# Side-chain replacements in a nanobody designed against Mucilaginibacter shikimate kinase

Target, shikimate kinase from Mucilaginibacter: MKIFIIGFMGCGKTTWGRKLANHLGFEFMDLDHVFEAKAGMPITEYFTANGQDAFREMESSILKETDYPENVVVSTGGGLPCFFDNMTWMNANGQSLYIKLSPKTLAERLDKGKTTRPLF

Starting nanobody, numbered sequentially along its chain: QVQLVESGGGLVQPGGRLRLSCAASGFTSAPIIMQWYRQSPGTERELVAAILVKDGLTDYGDSVKGRFTISRDNAKTTVYLEMNSLKPEDTATYYCSAYYNFRNYWGRGTQVTVSS

Folding the sequences together gives this model.
Amino acid sequence: MKIFIIGFMGCGKTTWGRKLANHLGFEFMDLDHVFEAKAGMPITEYFTANGQDAFREMESSILKETDYPENVVVSTGGGLPCFFDNMTWMNANGQSLYIKLSPKTLAERLDKGKTTRPLF
Amino acid sequence: QVQLVESGGGLVQPGGRLRLSCAASGFTSAPIIMQWYRQSPGTERELVAAILVKDGLTDYGDSVKGRFTISRDNAKTTVYLEMNSLKPEDTATYYCSAYYNFRNYWGRGTQVTVSS
Repeated sequence: MKIFIIGFMGCGKTTWGRKLANHLGFEFMDLDHVFEAKAGMPITEYFTANGQDAFREMESSILKETDYPENVVVSTGGGLPCFFDNMTWMNANGQSLYIKLSPKTLAERLDKGKTTRPLF
Repeated sequence: QVQLVESGGGLVQPGGRLRLSCAASGFTSAPIIMQWYRQSPGTERELVAAILVKDGLTDYGDSVKGRFTISRDNAKTTVYLEMNSLKPEDTATYYCSAYYNFRNYWGRGTQVTVSS
């Protein structure tokens, strides 16, 4: 069982994800950490050097290509559900759990430019 | 049979207060997560507040942070939403949700109207 945590835009997603995993007896993964390990640099540095398109393509590849444990809670980046077919993929390969914002609300914030910085 | 029943909605003036309750029955153990959502006509449901029931860890939507407080009864599966400094924008149907046994359960909702 894969449980993807969606909707967080701040530091709370790791805390919620770890505690949820502990309650379920599941492993915990943070896709931002997987990204940084694969990229060899912090996400902010990667984004600055390569731009949003490259970041989102790599983020989507990491989502779909990571070798997940059988039972895992996965924390996702705040903007991840808004790009490509990521939301469709997560619903086909696991269960999505909304903690703060729906993918549609996240996409609306990105489109309106009301966020002063990119969603990670 | 699992059932969630919201209560405490009503008409209130701007700046007012309300307390919503969500009574849960039919669960053999406490749900892992309980949440409040709201929905206005023609929109998607918006997450208002969430609680990790056993830990007490909470989170809130940005538009209600600092004004609303989610809490629960330790011995029961009742969850509350204390709503302070209410605004017309808070007008919506409020739904209780529970994540239990890898499923999401929903109540029927209670109406909150903030109007002069």

All structures were computer models of the complex, and all binding outcomes were predicted from them rather than measured.

## CDR2 and the helical surface of the target

The first mutant had threonine in place of Lys54 and methionine in place of Asp55, both in the nanobody's CDR2. Lys54 had rested against target His23, and Asp55 had formed a salt bridge with target Lys19. The pair was predicted to be strongly deleterious, and the mutant could not be placed reliably on the target. Loss of the charge pair was a plausible cause, although the two replacements were not separated.

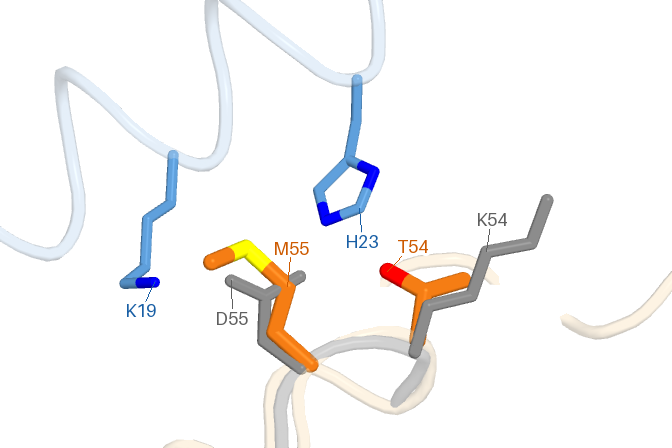
Threonine in place of Lys54 and methionine in place of Asp55, overlaid on the earlier pose near target Lys19 and His23, with old side chains gray, new ones orange and target residues blue. Only one of the repeated predictions is pictured each time, with dashes for its possible hydrogen bonds; only those that persist from model to model count as bonds in the text.

Methionine was next put in place of Leu57, a CDR2 residue lying against target Trp16 and Lys19. This mutant scored far below the starting design and had no dependable binding mode. Both side chains are hydrophobic, so the compact, branched shape of leucine may have mattered.

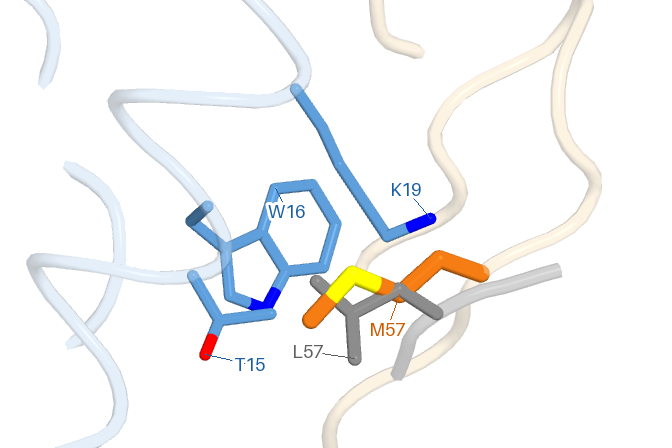
Methionine in place of Leu57, with target Thr15, Trp16 and Lys19.

Another mutant met the same two target residues with aspartate in place of Leu57. A large loss was predicted, and the pose was uncertain. Although aspartate could in principle pair with target Lys19, it probably made a poor cover for the ring of Trp16.

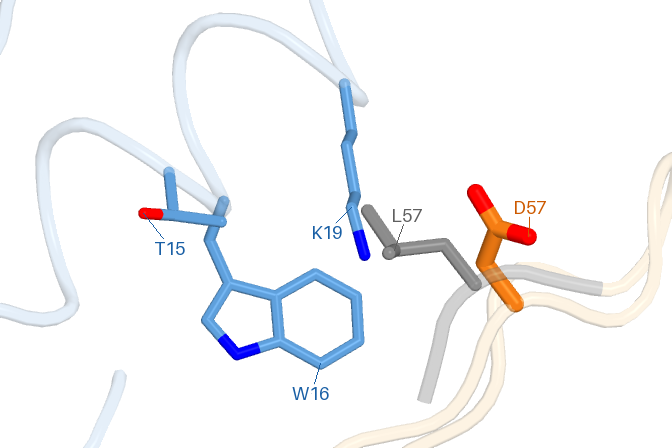
Aspartate in place of Leu57, beside target Thr15, Trp16 and Lys19.

## CDR3 and the hydrophobic patch

In CDR3, methionine was introduced in place of Phe102, whose ring contacted target Met1, Ile3, Leu24 and Phe26 while its backbone hydrogen-bonded to target Gln95. The replacement was predicted to weaken binding greatly, and no trustworthy pose emerged. A flexible chain presumably filled this patch less well than a broad, rigid ring.

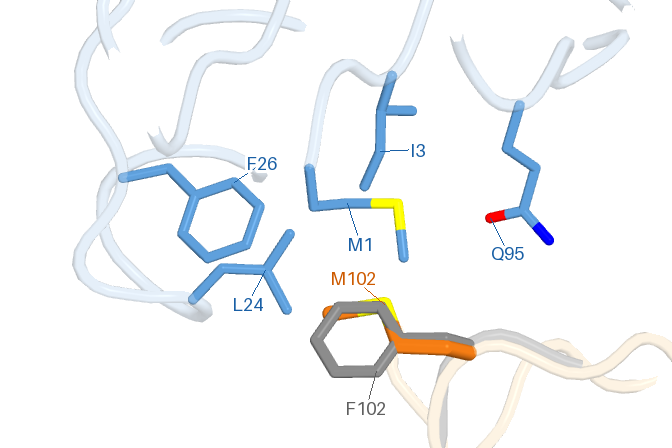
Methionine in place of Phe102, overlaid on the earlier pose with target Met1, Ile3, Leu24, Phe26 and Gln95.

The neighboring position received serine in place of Arg103, which had only grazed target Gln95. The mutant scored far below the starting design, with its position on the target unresolved. So slight a contact did not explain the result.

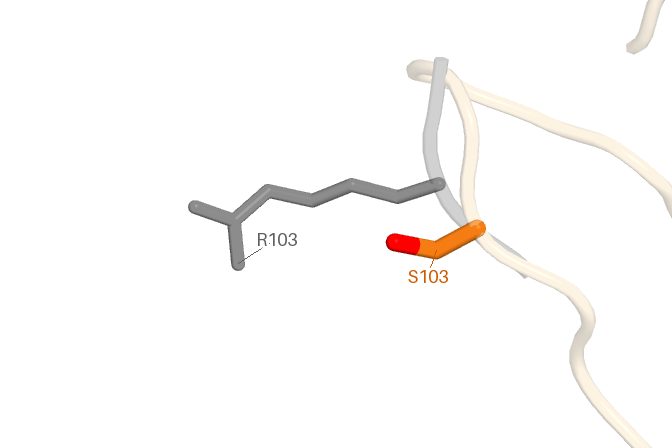
Serine in place of Arg103, with no target residue near enough to be drawn.

One mutant combined leucine in place of Ala50, a CDR2 residue touching target Trp16, with isoleucine in place of Phe102 at the hydrophobic patch. Together they gave a large predicted loss and no reliable complex. Crowding at position 50, removal of the ring at 102, or both could have been responsible.

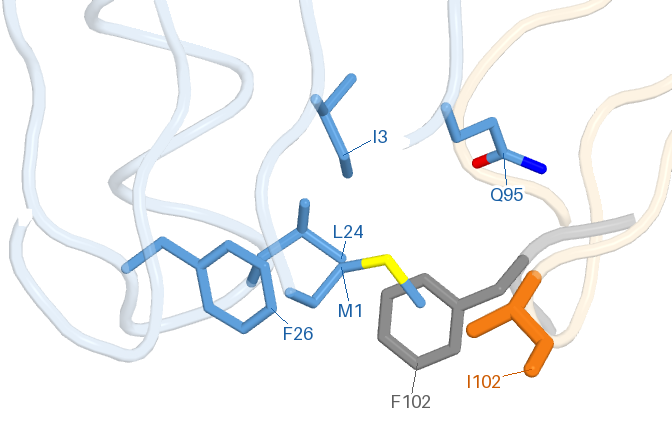
Isoleucine in place of Phe102, overlaid on the earlier pose among target Met1, Ile3, Leu24, Phe26 and Gln95.

## CDR2 and CDR3 around target Trp16 and Gln95

Glutamate was tried in place of Asp59, a CDR2 residue in contact with target Trp16. This was predicted to be beneficial, and the mutant became the best design so far. Glu59 kept the Trp16 contact and also reached target Lys100, forming a salt bridge. The extra methylene group likely brought the same charge within range of the lysine.

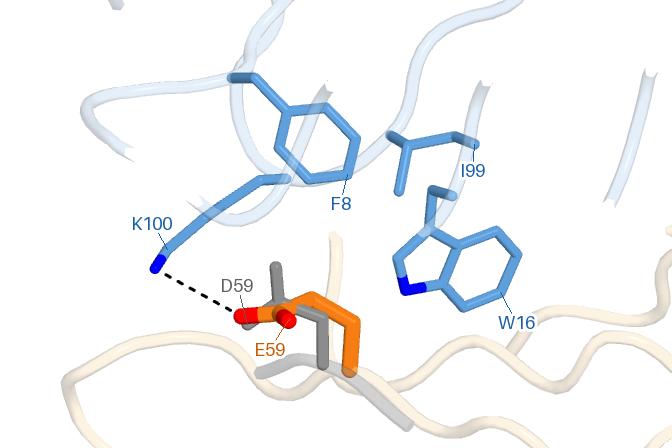
Glutamate in place of Asp59, with target Trp16, Ile99 and Lys100.

The Glu59 design was then given arginine in place of Thr58, which had made only marginal contact with target Trp16. The replacement was predicted to be about neutral and was not kept. Arg58 was just as peripheral, suggesting that this side chain contributed little to the interface.

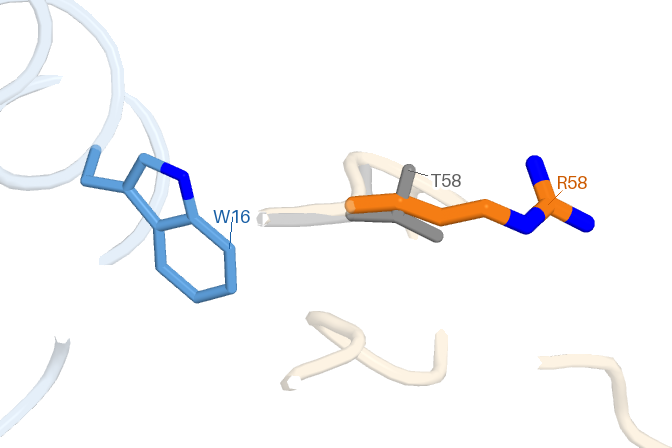
Arginine in place of Thr58, near target Trp16.

The next mutant had valine in place of Ala50, beside target Trp16, and methionine in place of Tyr99. This CDR3 tyrosine had hydrogen-bonded to target Gln95 and leaned on target Leu97. The mutant scored far below the best design so far and lacked a credible pose. It both added bulk at position 50 and removed a hydrogen-bonding ring, so neither replacement could be singled out.

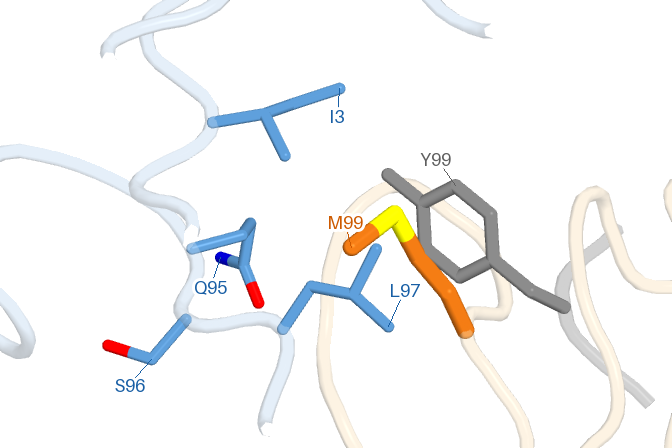
Methionine in place of Tyr99, with target Ile3, Gln95 and Leu97.

Glutamine in place of Asp55 was paired with lysine in place of Tyr99. Asp55 had touched target His23 and formed its salt bridge with Lys19, while Tyr99 had engaged target Gln95 and Leu97. Binding was predicted to weaken sharply, and the model settled on no clear arrangement. Neutralizing the acid and bringing a charge up to a leucine were both possible causes.

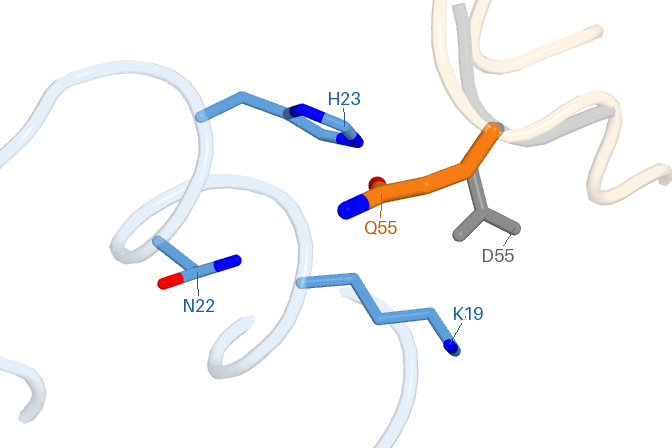
Glutamine in place of Asp55, overlaid on the earlier pose near target Lys19, Asn22 and His23.

Serine was then tested alone in place of Ala50, whose contact had been with target Trp16. A gain was predicted, and this mutant, which retained Glu59, became the best design so far. Ser50 still touched Trp16, and it now met target Ile99 and hydrogen-bonded to its backbone. A hydroxyl was apparently small enough to fit while satisfying a main-chain polar group. In the nanobody framework, Leu47 gained contact with target Tyr98, Glu44 lost contact with target Lys104, and Asp62 lost a salt bridge to target Lys100.

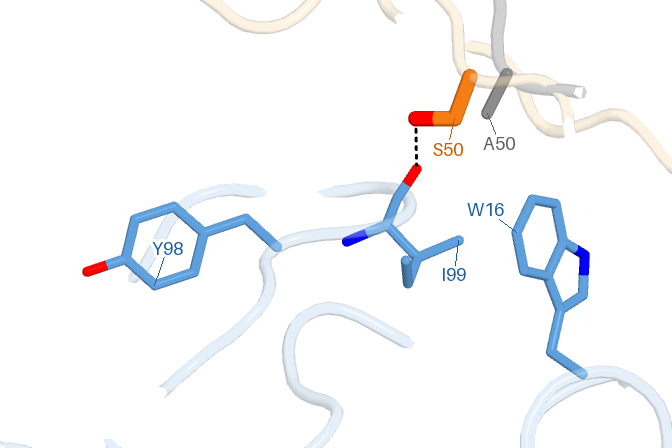
Serine in place of Ala50, with target Trp16, Tyr98 and Ile99.

A further mutant had methionine in place of Ser50, the residue now touching target Trp16 and bonded to the Ile99 backbone. It scored far below the best design so far. Met50 touched both target residues but lacked the hydrogen bond. Nanobody Leu52 and Asp55 lost contacts with target His23, and Leu47 lost target Tyr98, while Ile32 gained target His23 and Glu44 regained target Lys104. These shifts suggested that a large side chain displaced the nanobody, in keeping with the earlier mutants containing leucine or valine here.

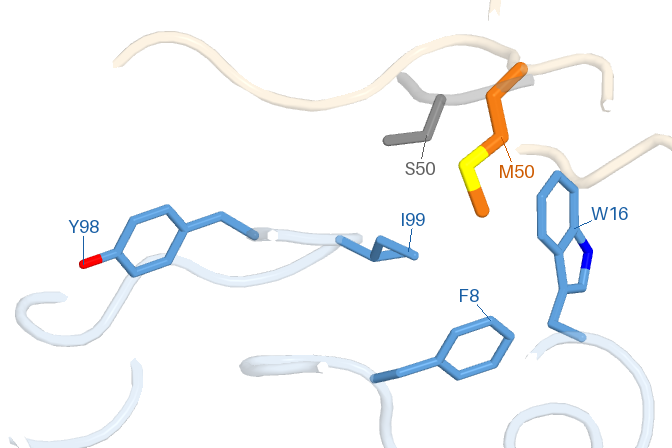
Methionine in place of Ser50, among target Phe8, Trp16, Tyr98 and Ile99.

Two conservative replacements were made together, glutamate in place of Asp55 and isoleucine in place of Leu57. Asp55 had held a salt bridge to target Lys19 and a hydrogen bond to His23, and Leu57 had lain against target Thr15 and Trp16. The combination was predicted to be highly deleterious, leaving the binding mode undetermined. Charge and hydrophobicity were preserved, so side-chain length or branching probably mattered at one or both positions.

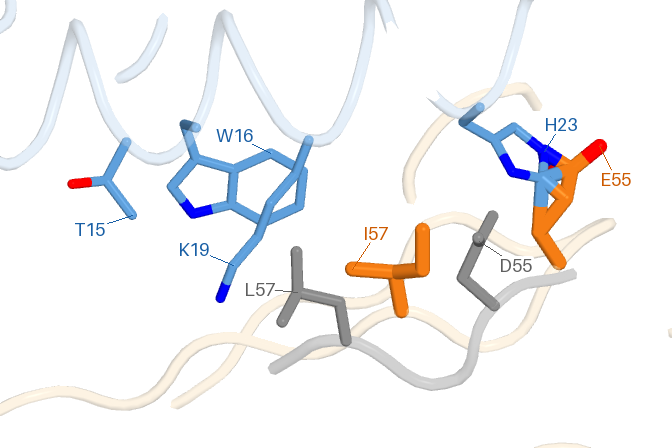
Glutamate in place of Asp55 and isoleucine in place of Leu57, with target Thr15, Trp16, Lys19 and His23.

## The CDR loops across the target's strands and helices

Serine in place of Ala30 was combined with tryptophan in place of Tyr99. Ala30, in CDR1, had no consistent target contact, whereas Tyr99 had touched target Gln95 and Leu97 and hydrogen-bonded to the former. The pair was predicted to strengthen binding and was carried forward with Ser50 and Glu59. Trp99 preserved the tyrosine's interactions and extended to target Ile3 and Leu24, while Ser30 made no lasting contact. The larger ring was therefore the likelier source of the gain, although it was not tested alone. The salt bridge to target Lys100 also passed from nanobody Glu59 to Asp62.

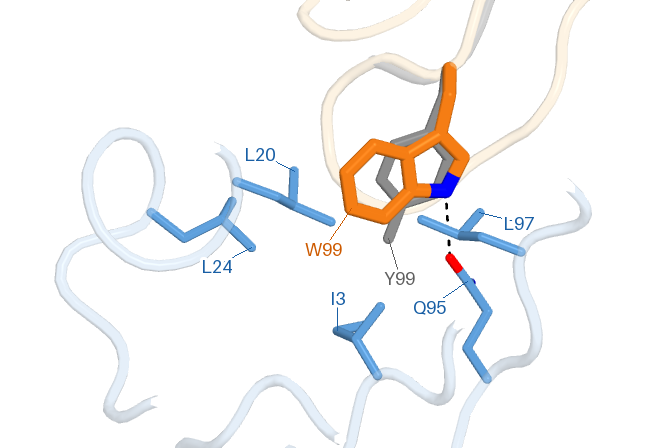
Tryptophan in place of Tyr99, with target Ile3, Leu20, Leu24, Gln95 and Leu97.

Another CDR2 mutant carried proline in place of Ile51, which had just brushed target Trp16, and aspartate in place of Leu57, which had contacted target Thr15 and Trp16. A large loss was predicted, with no convincing pose. Aspartate at 57 had already given such a prediction alone, so it may have sufficed here, although proline could also have distorted the backbone.

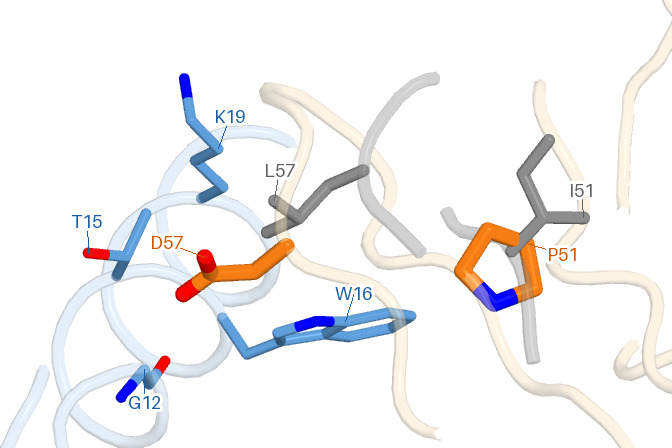
Proline in place of Ile51 and aspartate in place of Leu57, overlaid on the earlier pose near target Thr15, Trp16 and Lys19.

Glycine was put in place of Phe102, which still contacted target Met1, Ile3, Leu24 and Phe26. This mutant scored far below the best design so far. The backbone hydrogen bond to target Gln95 survived, but the hydrophobic contacts vanished, as did the salt bridge from nanobody Asp62 to target Lys100. As with methionine at this position, the result pointed to the importance of the ring.

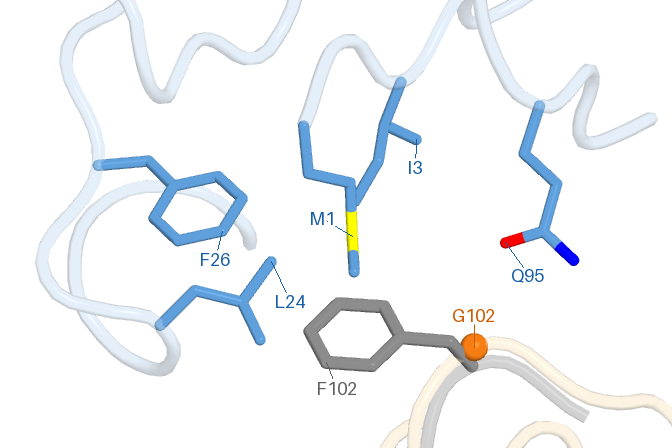
Glycine in place of Phe102, with target Met1, Ile3, Leu24, Phe26 and Gln95.

## The interface as a whole

The best design overall had serine in place of Ala30, serine in place of Ala50, glutamate in place of Asp59 and tryptophan in place of Tyr99. It scored far above the starting nanobody, and its interface was modeled with confidence.

Final nanobody: QVQLVESGGGLVQPGGRLRLSCAASGFTSSPIIMQWYRQSPGTERELVASILVKDGLTEYGDSVKGRFTISRDNAKTTVYLEMNSLKPEDTATYYCSAWYNFRNYWGRGTQVTVSS

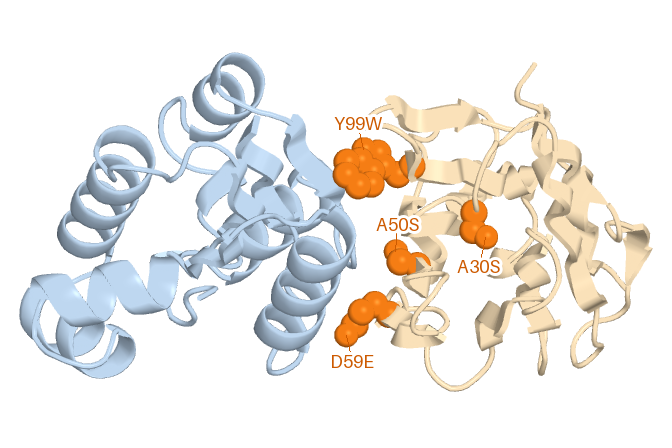
The final complex, with the target pale blue, the nanobody pale orange and the side chains that differ from the start shown as orange spheres.

The predictions favored aromatic CDR3 side chains on the target's hydrophobic patch: Phe102 against Met1, Ile3, Leu24 and Phe26, and Trp99 against Ile3, Leu24 and Leu97 with a hydrogen bond to Gln95. Around target Trp16, they favored a small hydroxyl at nanobody position 50 that could reach the Ile99 backbone, leucine at 57 and glutamate at 59. Target lysines were matched by acids, Lys19 by Asp55 and Lys100 by Glu59 or Asp62, although the evidence for Asp55 came only from double mutants. Nanobody Ile32, Ile33, Gln35, Leu47 and Leu52 also supported the modeled interface but were never varied.

The predictions disfavored bulk at position 50, a charged or differently shaped side chain at 57, and loss of the ring at 102. The same was probably true of losing the ring at 99, which was tested only in pairs. Sparse contact was no guarantee of freedom, since position 58 tolerated arginine while serine in place of Arg103 gave a large predicted loss.